Design review of a nanobody against an archaeal TATA-box-binding protein

The target was a TATA-box-binding protein from a Euryarchaeota archaeon, possibly a single domain of it. The site lay across several strands and neighbouring loops, with hydrophobic side chains bordered by charged ones. The structures and binding effects described here were computed, not measured.

Target sequence: MSDEGLKSENGEMLAEFSLGKAVLLELANERFNDINLDNNINALRIDAKRHECRIILFSNGKGIVLGQKSRKVIELAVSYWKNLLEKEGTLA

Starting nanobody: QVQLVESGGGLVQPGGSLRLSCAASGFIFSLGLMNWYRQVPGQGLEWVTSILPDGATYYADSVKGRFTVSRDNPKSTVSLQMNSLKPEDTGVYYCMAYDLLGELRKHWGQGTQVTVSS

This is the structural model for those sequences.
């Protein structure tokens, strides 16, 4: 997983990442109660309650984490969701 | 071409209020994730607040309860109401847009100066 340079700018509450894989948005929306597909922006909105943050995830695998101050917890949240999405076959 | 123009900065006493505005053009504003950042003297850029296309808002702890972000999609503007201003809020305030249809391409305004001083 990578943090695009935005973390160095404000690091605390908005972080970019890439899963490095495409995301099957409609399938992910079907598989997860914490995920909602936003058709207006063609992205998933993920309520990452375990890590007290929210994730916006695009079909190209790029995304944003909002609402978390800790860089370590942000990395854990992204890893956690990447693993879940892979497990359900929603990453290509 | 995307253009973001901030306005509303100025000099204000501690405890005072200011309202910043950012006029946007060149992208589908209703699908933009709009942000305010500030450059505090001697420090890097600090994220202040974000407002999502659906109106959901997020704030840095240092401004929560004092600042309110809002957007007016028909007018393609985002505003930042700043109340109970402190000397620590002094800085250049930048509007930033994520174009959510443009693979998270970022667009920055030129900034507006806010000075909170006796």
């Amino acid at each position: 997983m990578s943090d695009e340079g935005l973390k160095s700018e404000n690091g605390e509450m908005l972080a970019e990442f890439s899963l490095g894989k495409a995301v099957l948005l409609e399938l992910a929306n079907e598989r997860f109660n914490d995920i909602n597909l936003d058709n207006n922006i063609n992205a998933l909105r993920i309520d990452a309650k375990r890590h007290e943050c929210r994730i916006i995830l695009f079909s190209n695998g790029k995304g944003i984490v909002l609402g978390q101050k800790s860089r370590k917890v942000i990395e854990l949240a992204v890893s956690y969701w990447k693993n879940l999405l892979e497990k359900e076959g929603t990453l290509a | 071409q995307v253009q973001l123009v901030e306005s509303g900065g100025g000099l204000v006493q501690p405890g005072g209020s200011l309202r910043l505005s950012c006029a946007a053009s060149g992208f589908i504003f209703s699908l933009g994730l709009m942000n305010w950042y500030r450059q505090v003297p001697g420090q890097g850029l600090e994220w202040v607040t974000s407002i999502l296309p659906d109106g959901a808002t997020y704030y840095a702890d240092s401004v929560k309860g004092r600042f309110t972000v809002s957007r007016d999609n028909p007018k393609s503007t985002v505003s930042l109401q700043m109340n109970s201003l402190k000397p620590e809020d002094t800085g250049v305030y930048y509007c930033m847009a994520y174009d959510l249809l443009g693979e998270l391409r970022k667009h920055w305004g030129q900034g507006t100066q806010v000075t909170v001083s006796s």

Numbering is sequential along each chain, with no antibody scheme applied. At the start, binder Leu31, Leu52, Tyr98, Leu100 and Leu104 lay against a patch that included target Leu14, Ile41, Ile56, Phe58 and Ile64. Binder Asp54, Asp61 and Lys106 formed salt bridges with target Arg45, Lys69 and Glu16, respectively. Each trial mutated the current lead, initially this design, and was compared with it.

Carrying tyrosine in place of Asp54 and phenylalanine in place of Tyr58, both in CDR2, the binder was predicted to interact more weakly than the current lead. The mutations removed the charge that paired with target Arg45 and the hydroxyl suited to hydrogen bonding with target Arg54. Either loss could have mattered, but no reliable pose emerged to show which.

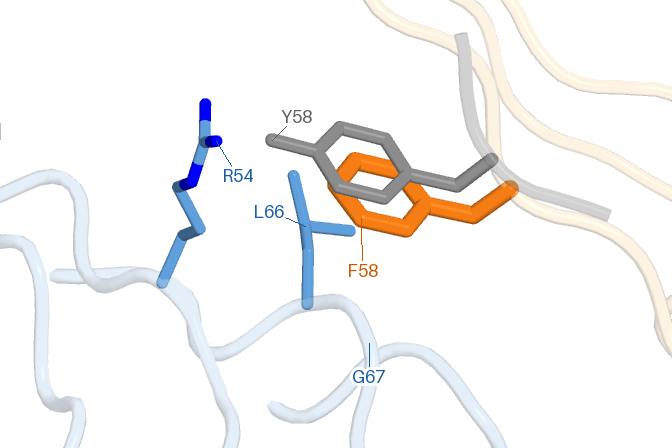
Phenylalanine in place of Tyr58 near target Arg54, Leu66 and Gly67, with the old side chain gray, the new one orange and target residues blue. These views use one predicted model apiece and draw its polar contacts as dashes; the text follows the consensus of the predictions, so the two can differ.

With isoleucine in place of Leu52 in CDR2 and lysine in place of Tyr98 in CDR3, predicted binding was strongly disfavoured. Binder Leu52 had rested on target Ile56, while Tyr98 had covered target Leu14 and Ile64 and hydrogen bonded to Glu16. Lysine might pair with that glutamate but seems a poor substitute for a ring on hydrophobic surface. The variant could not be placed with confidence.

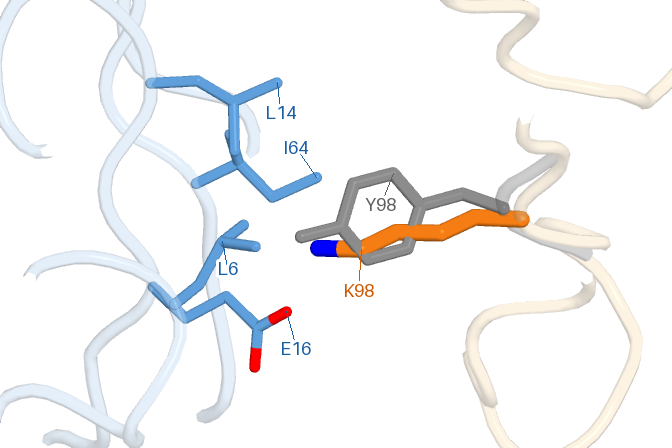
Lysine in place of Tyr98, overlaid on the earlier pose near target Leu14, Glu16 and Ile64.

The binder was next given asparagine in place of Tyr98 and methionine in place of Lys106, both in CDR3. Its predicted grip loosened greatly. Both original residues had engaged target Glu16, so giving up the ring and the charge together probably undermined that side of the interface. The pose was again uncertain.

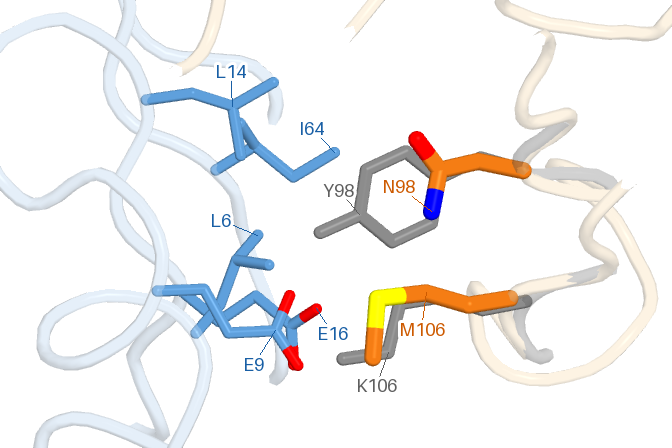
Asparagine in place of Tyr98 and methionine in place of Lys106, overlaid on the earlier pose near target Leu14, Glu16 and Ile64.

Tyrosine in place of Pro53 in CDR2, with tyrosine in place of Glu103 in CDR3, gave a predicted improvement. Both original residues had only grazed the target. Binder Tyr53 now lay against target Ile41 and Asp38, hydrogen bonding to the latter, while Tyr103 met target Phe58 and Asn60 and made a backbone hydrogen bond with Lys62. Binder Leu101 also reached target Ile41, though Tyr98 left Leu14. The rings plausibly filled underused space, and both were carried forward in the new lead.

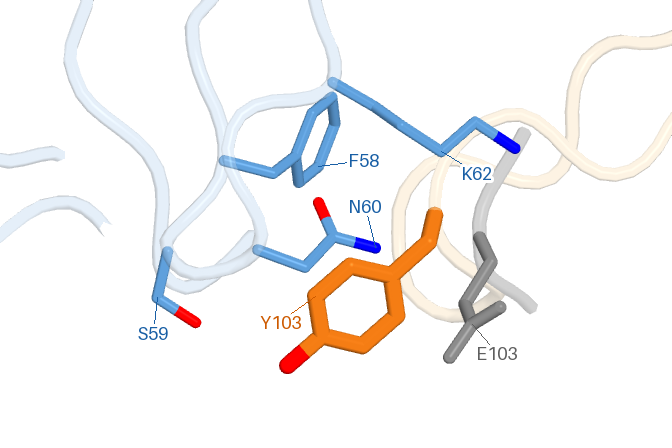
Tyrosine in place of Glu103 near target Phe58, Asn60 and Lys62.

Assessed with isoleucine in place of Leu33 in CDR1 and serine in place of Tyr58, the binder was predicted to underperform the current lead. It adopted a different pose, with binder residue 33 moving from target Leu66 to Ile41 and Phe58. Serine bonded to the backbone of target Asn40, whereas the tyrosine had covered target Glu12, Leu66 and Gly67 and bonded to Arg54. Losing that ring may have freed the binder to reorient.

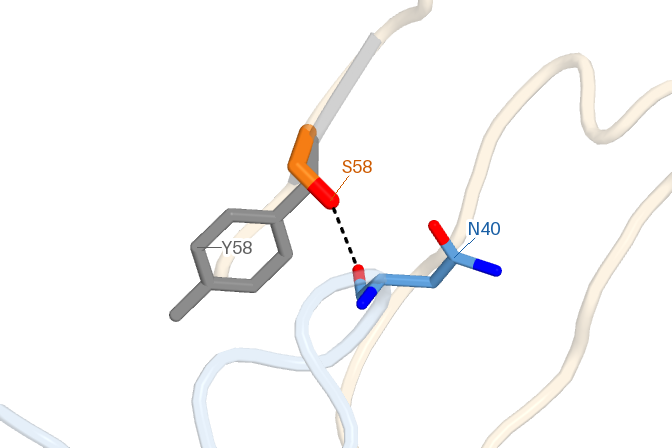
Serine in place of Tyr58 near target Asn40, with the old binder overlaid on the new pose.

When glutamate in place of Tyr58 was combined with histidine in place of Leu101 in CDR3, the target was predicted to find the binder a much looser partner. The glutamate formed a salt bridge with target Arg54 but lost the ring's packing. Histidine only brushed target Asn40, where leucine had rested on Ile41. The pose shifted and binder Tyr103 lost its backbone bond. New charge pairing apparently could not repay the lost packing.

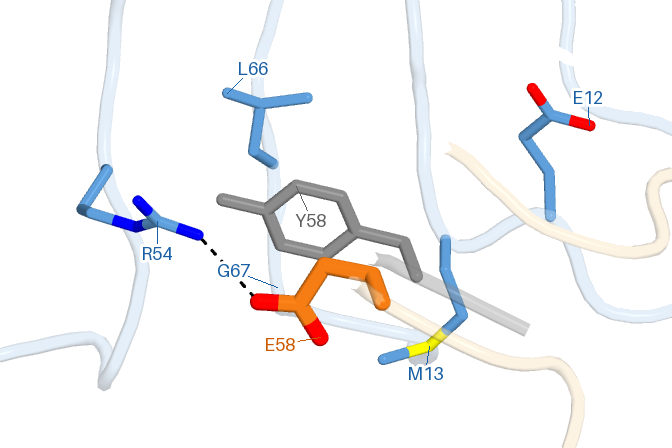
Glutamate in place of Tyr58 near target Glu12, Arg54, Leu66 and Gly67.

Carrying lysine in place of Tyr58 and aspartate in place of Lys106, the binder formed a far weaker predicted interaction than the current lead. No dependable pose was found. Judging from the lead, the mutations would put a positive charge beside target Arg54 and a negative one beside target Glu16, turning two attractions into likely repulsions.

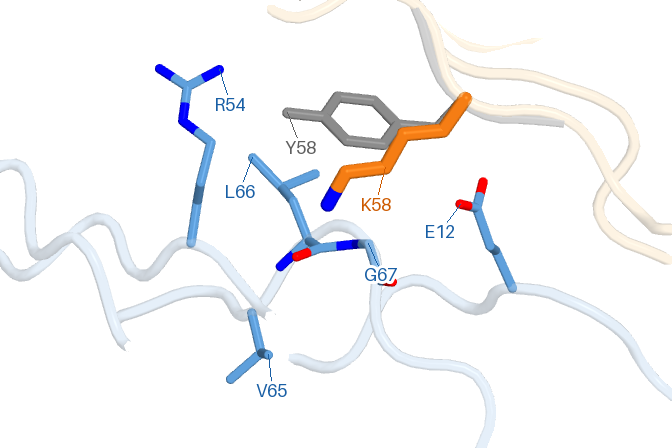
Lysine in place of Tyr58, overlaid on the earlier pose near target Glu12, Arg54 and Leu66.

With valine in place of Leu31 and tryptophan in place of Asn35, both in CDR1, modelled binding was heavily disfavoured. The shorter valine kept target Ile41 but lost Asn40. Tryptophan gained packing on target Leu14, which asparagine had scarcely met, and a bond to the backbone of Glu12. However, binder Tyr103 lost its backbone bond and Leu104 left target Gly63, so the added bulk may have unseated CDR3.

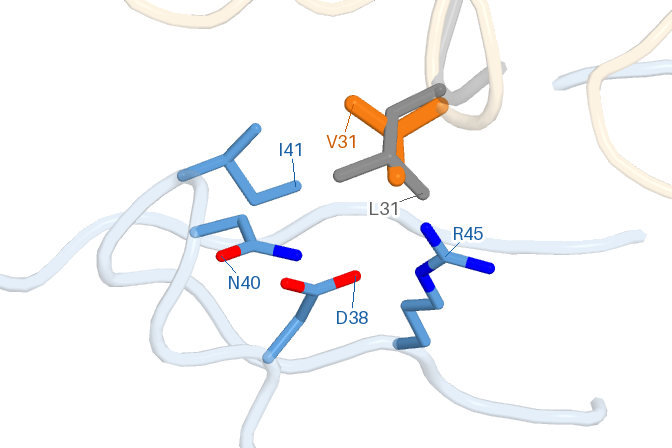
Valine in place of Leu31 near target Asn40 and Ile41, with the old binder overlaid on the new pose.

The binder then received glutamate in place of Asp54 and arginine in place of Lys106. Its computed grip slackened sharply, although both charges were conserved. Binder residue 54, paired with target Arg54 in the current lead, switched to Arg45, and residue 106 still paired with target Glu16. Binder Tyr53 lost its packing on target Asp38, and Tyr103 its backbone bond. The longer side chains may have disturbed the fit, though the contacts hardly explain so large a drop.

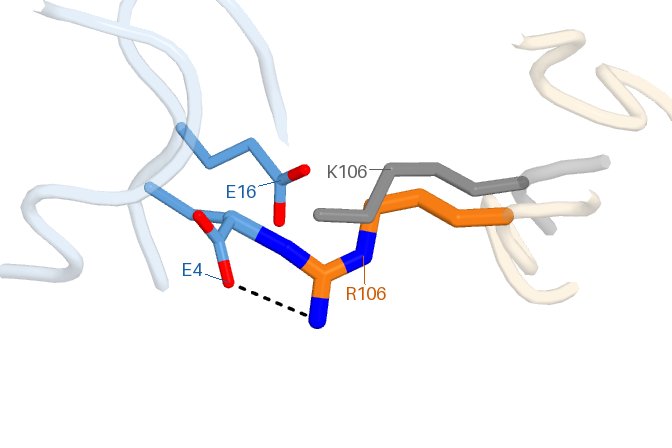
Arginine in place of Lys106 near target Glu4 and Glu16.

Valine in place of Leu100 and lysine in place of Leu101, both in CDR3, amounted to a predicted regression. Valine retained target Ile41 and Phe58, but lysine made no lasting contact where leucine had met Ile41. Binder Tyr58 and Tyr103 also lost their hydrogen bonds. A charged side chain probably suited that hydrophobic spot poorly.

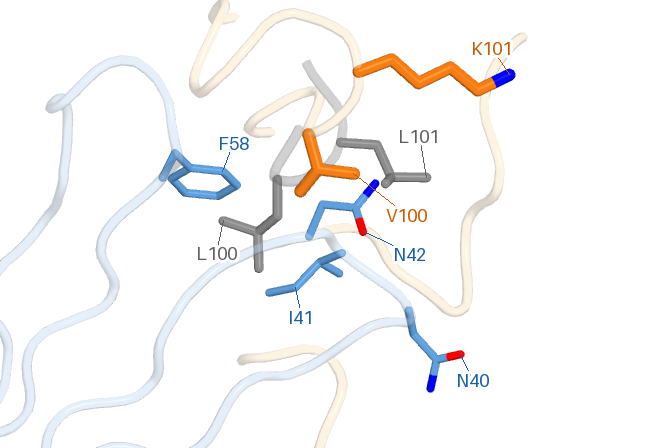
Valine in place of Leu100 and lysine in place of Leu101 near target Ile41 and Phe58.

Assessed with tryptophan in place of both Tyr98 and Tyr103, the binder fell far short of the current lead in the predictions. The larger rings packed on the same target residues as before, but the hydrogen bonds to target Glu16 and Lys62 disappeared. The pose shifted, and binder Leu31, Trp47 and Tyr53 each lost a contact. Aromatic character alone did not appear to be enough.

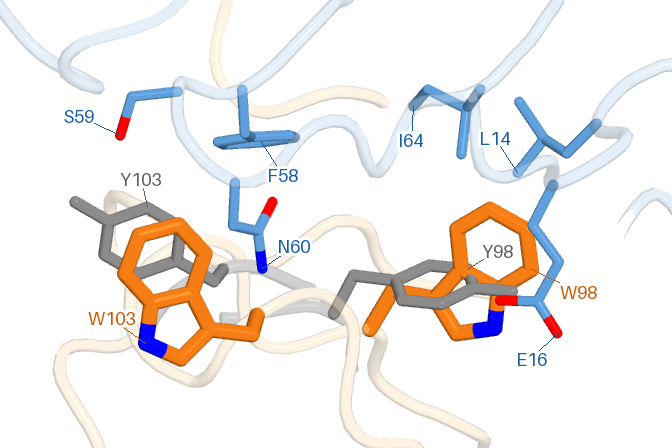
Tryptophan in place of Tyr98 and Tyr103 near target Glu16, Phe58, Asn60 and Ile64.

Built with isoleucine in place of Tyr53 and arginine in place of Lys106, the binder was expected to be a looser partner. Isoleucine gave up the tyrosine's contacts with target Asp38 and Ile41 and merely skimmed Arg45, while the new arginine kept the salt bridge to target Glu16. Binder Leu31 and Trp47 each lost a contact too. Position 53 may need a polar group, though the arginine could share the blame.

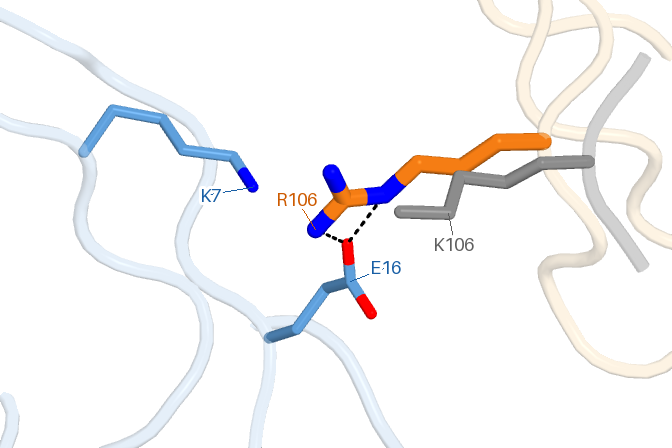
Arginine in place of Lys106 near target Lys7 and Glu16.

Carrying valine in place of Tyr59 in CDR2 and glutamate in place of Arg105 in CDR3, the binder had a stronger predicted interaction than the current lead. Neither new residue touched the target consistently, and binder residue 59 lost a backbone hydrogen bond with target Glu12. In the framework, Tyr37 gained target Leu14 while Trp47 left Glu12. These contacts do not explain the gain. Both mutations were kept in the new lead.

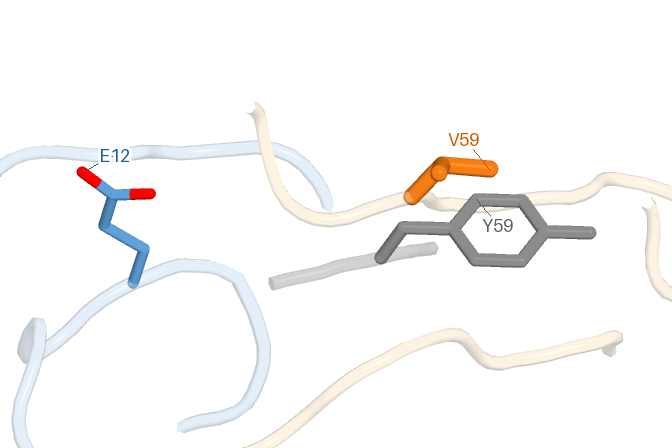
Valine in place of Tyr59 near target Glu12.

With phenylalanine in place of both Met96 and Leu104 in CDR3, predicted binding was strongly disfavoured. Binder residue 96 newly reached target Leu6, and residue 104 kept target Phe58 and Ile64 while trading Gly63 for Lys62. Meanwhile binder Tyr37, Leu101 and Tyr103 lost their packing on target Leu14, Ile41 and Phe58, respectively. The rings may have crowded their neighbours off the surface.

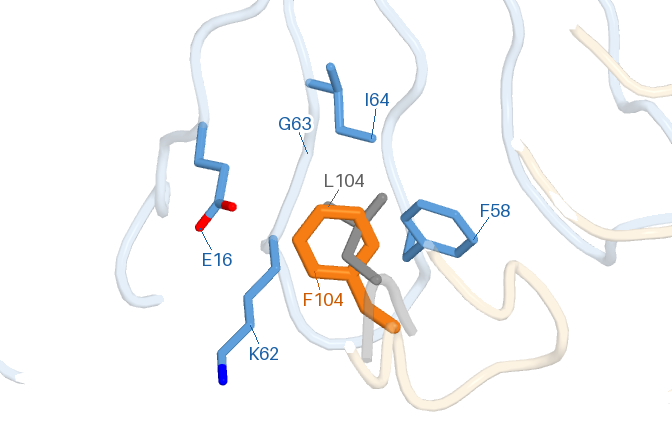
Phenylalanine in place of Leu104 near target Phe58, Lys62, Gly63 and Ile64.

The binder was altered with isoleucine in place of Leu100 and methionine in place of Leu104. Its predicted hold weakened greatly. Both residues kept their partners, and methionine added target Lys62. Farther off, binder Tyr37 left target Leu14, Leu52 left Leu66, and Tyr58 traded packing on Gly67 for Arg54. The local contacts do not account for the drop, although leucine's shape may matter to how the whole binder sits.

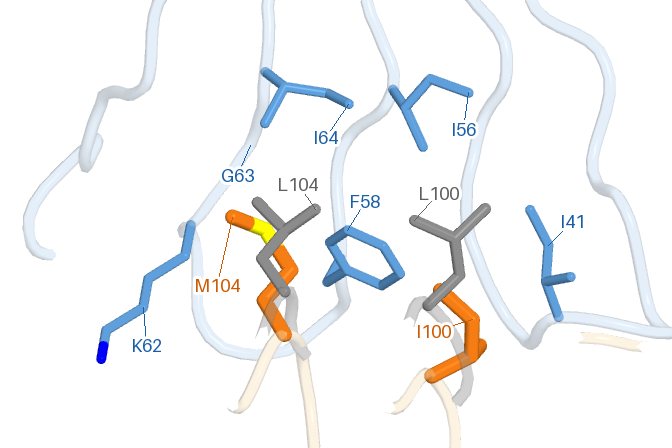
Isoleucine in place of Leu100 and methionine in place of Leu104 near target Ile41, Phe58 and Ile64.

Methionine in place of Tyr53, together with isoleucine in place of Leu100, was a large predicted step backward. The variant had no trustworthy pose. Methionine lacked the hydroxyl suited to target Asp38, and isoleucine changed the branching of a side chain that had rested on target Ile41 and Phe58. Either could have contributed.

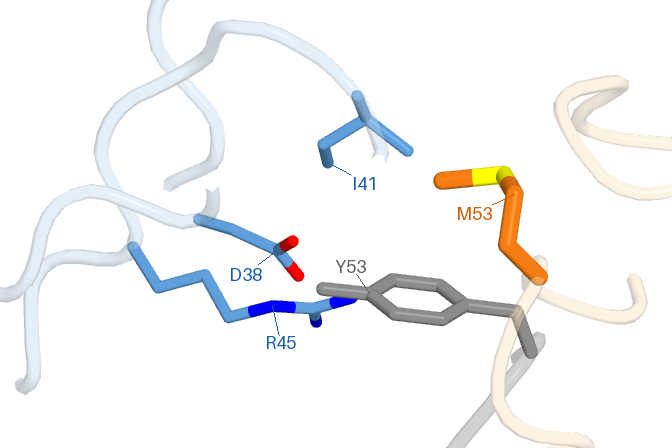
Methionine in place of Tyr53 near target Asp38, Ile41 and Arg45.

Assessed with aspartate in place of Tyr53 and arginine in place of Gly102 in CDR3, the binder was predicted to outperform the current lead by a wide margin. Aspartate exchanged the tyrosine's contacts with target Asp38 and Ile41 for a salt bridge with Arg45. The new arginine, like the glycine, had no stable contact. Binder Leu33 settled onto target Leu14 and Ile64, and Tyr37 bonded to Glu12, while Tyr37 and Trp47 left Leu14 and Leu31 left Asn40. The salt bridge is a plausible cause, but an indirect effect of the arginine cannot be excluded. Both mutations were retained.

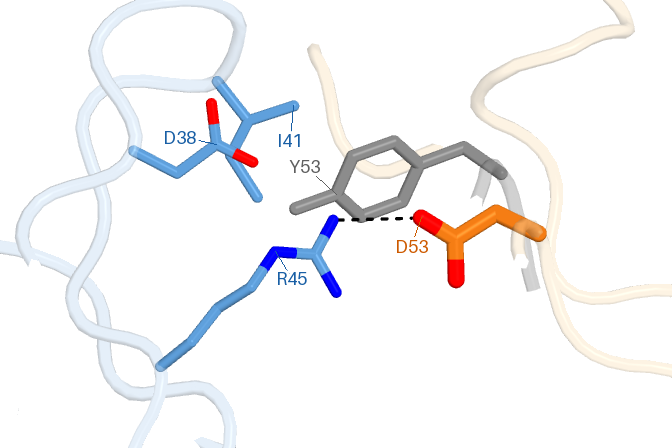
Aspartate in place of Tyr53 near target Asp38, Ile41 and Arg45.

That variant was the best design overall, predicted to bind far better than the start and with a confidently modelled interface. It differed from the start by Asp53, Val59, Arg102, Tyr103 and Glu105.

Final nanobody: QVQLVESGGGLVQPGGSLRLSCAASGFIFSLGLMNWYRQVPGQGLEWVTSILDDGATYVADSVKGRFTVSRDNPKSTVSLQMNSLKPEDTGVYYCMAYDLLRYLEKHWGQGTQVTVSS

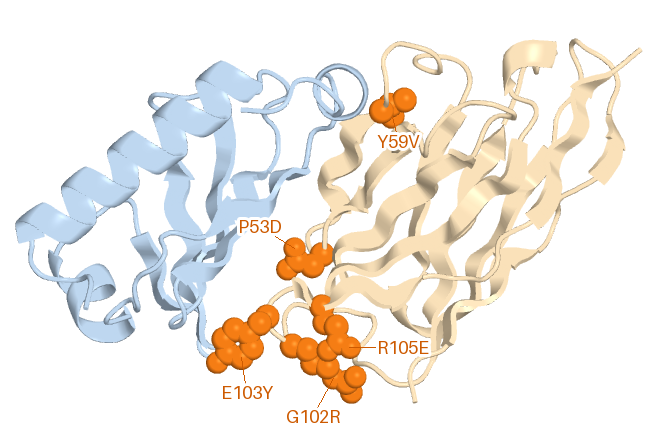
The final complex, with the target pale blue, the binder pale orange and side chains that differ from the start as orange spheres.

Every trial paired two mutations, so preferences at single positions remain inferences. The predictions favour a hydrophobic centre, with binder leucines at 31, 33, 52, 100, 101 and 104 covering target Leu14, Ile41, Ile56, Phe58, Ile64 and Leu66, and framework Trp47 against target Gly11 to Met13. They also favour tyrosine at binder 58 against target Met13, Leu14 and Gly67, at 98 where it both packs and bonds to target Glu16, and at 103 beside target Phe58 and Asn60. Every variant replacing one of these tyrosines was predicted to bind less well.

Around that centre, the predictions favour complementary charges: aspartates at binder 53, 54 and 61 facing target Arg45, Arg54 and Lys69, and lysine at 106 facing target Glu16. Binder Val59, Arg102 and Glu105 came with gains but have no clear role. The predictions argue against like charges facing each other, added bulk in the centre, polar replacements for Leu101 and purely nonpolar side chains at 53. Even conservative swaps at 54, 100, 104 and 106 appeared only in variants with weaker predicted binding.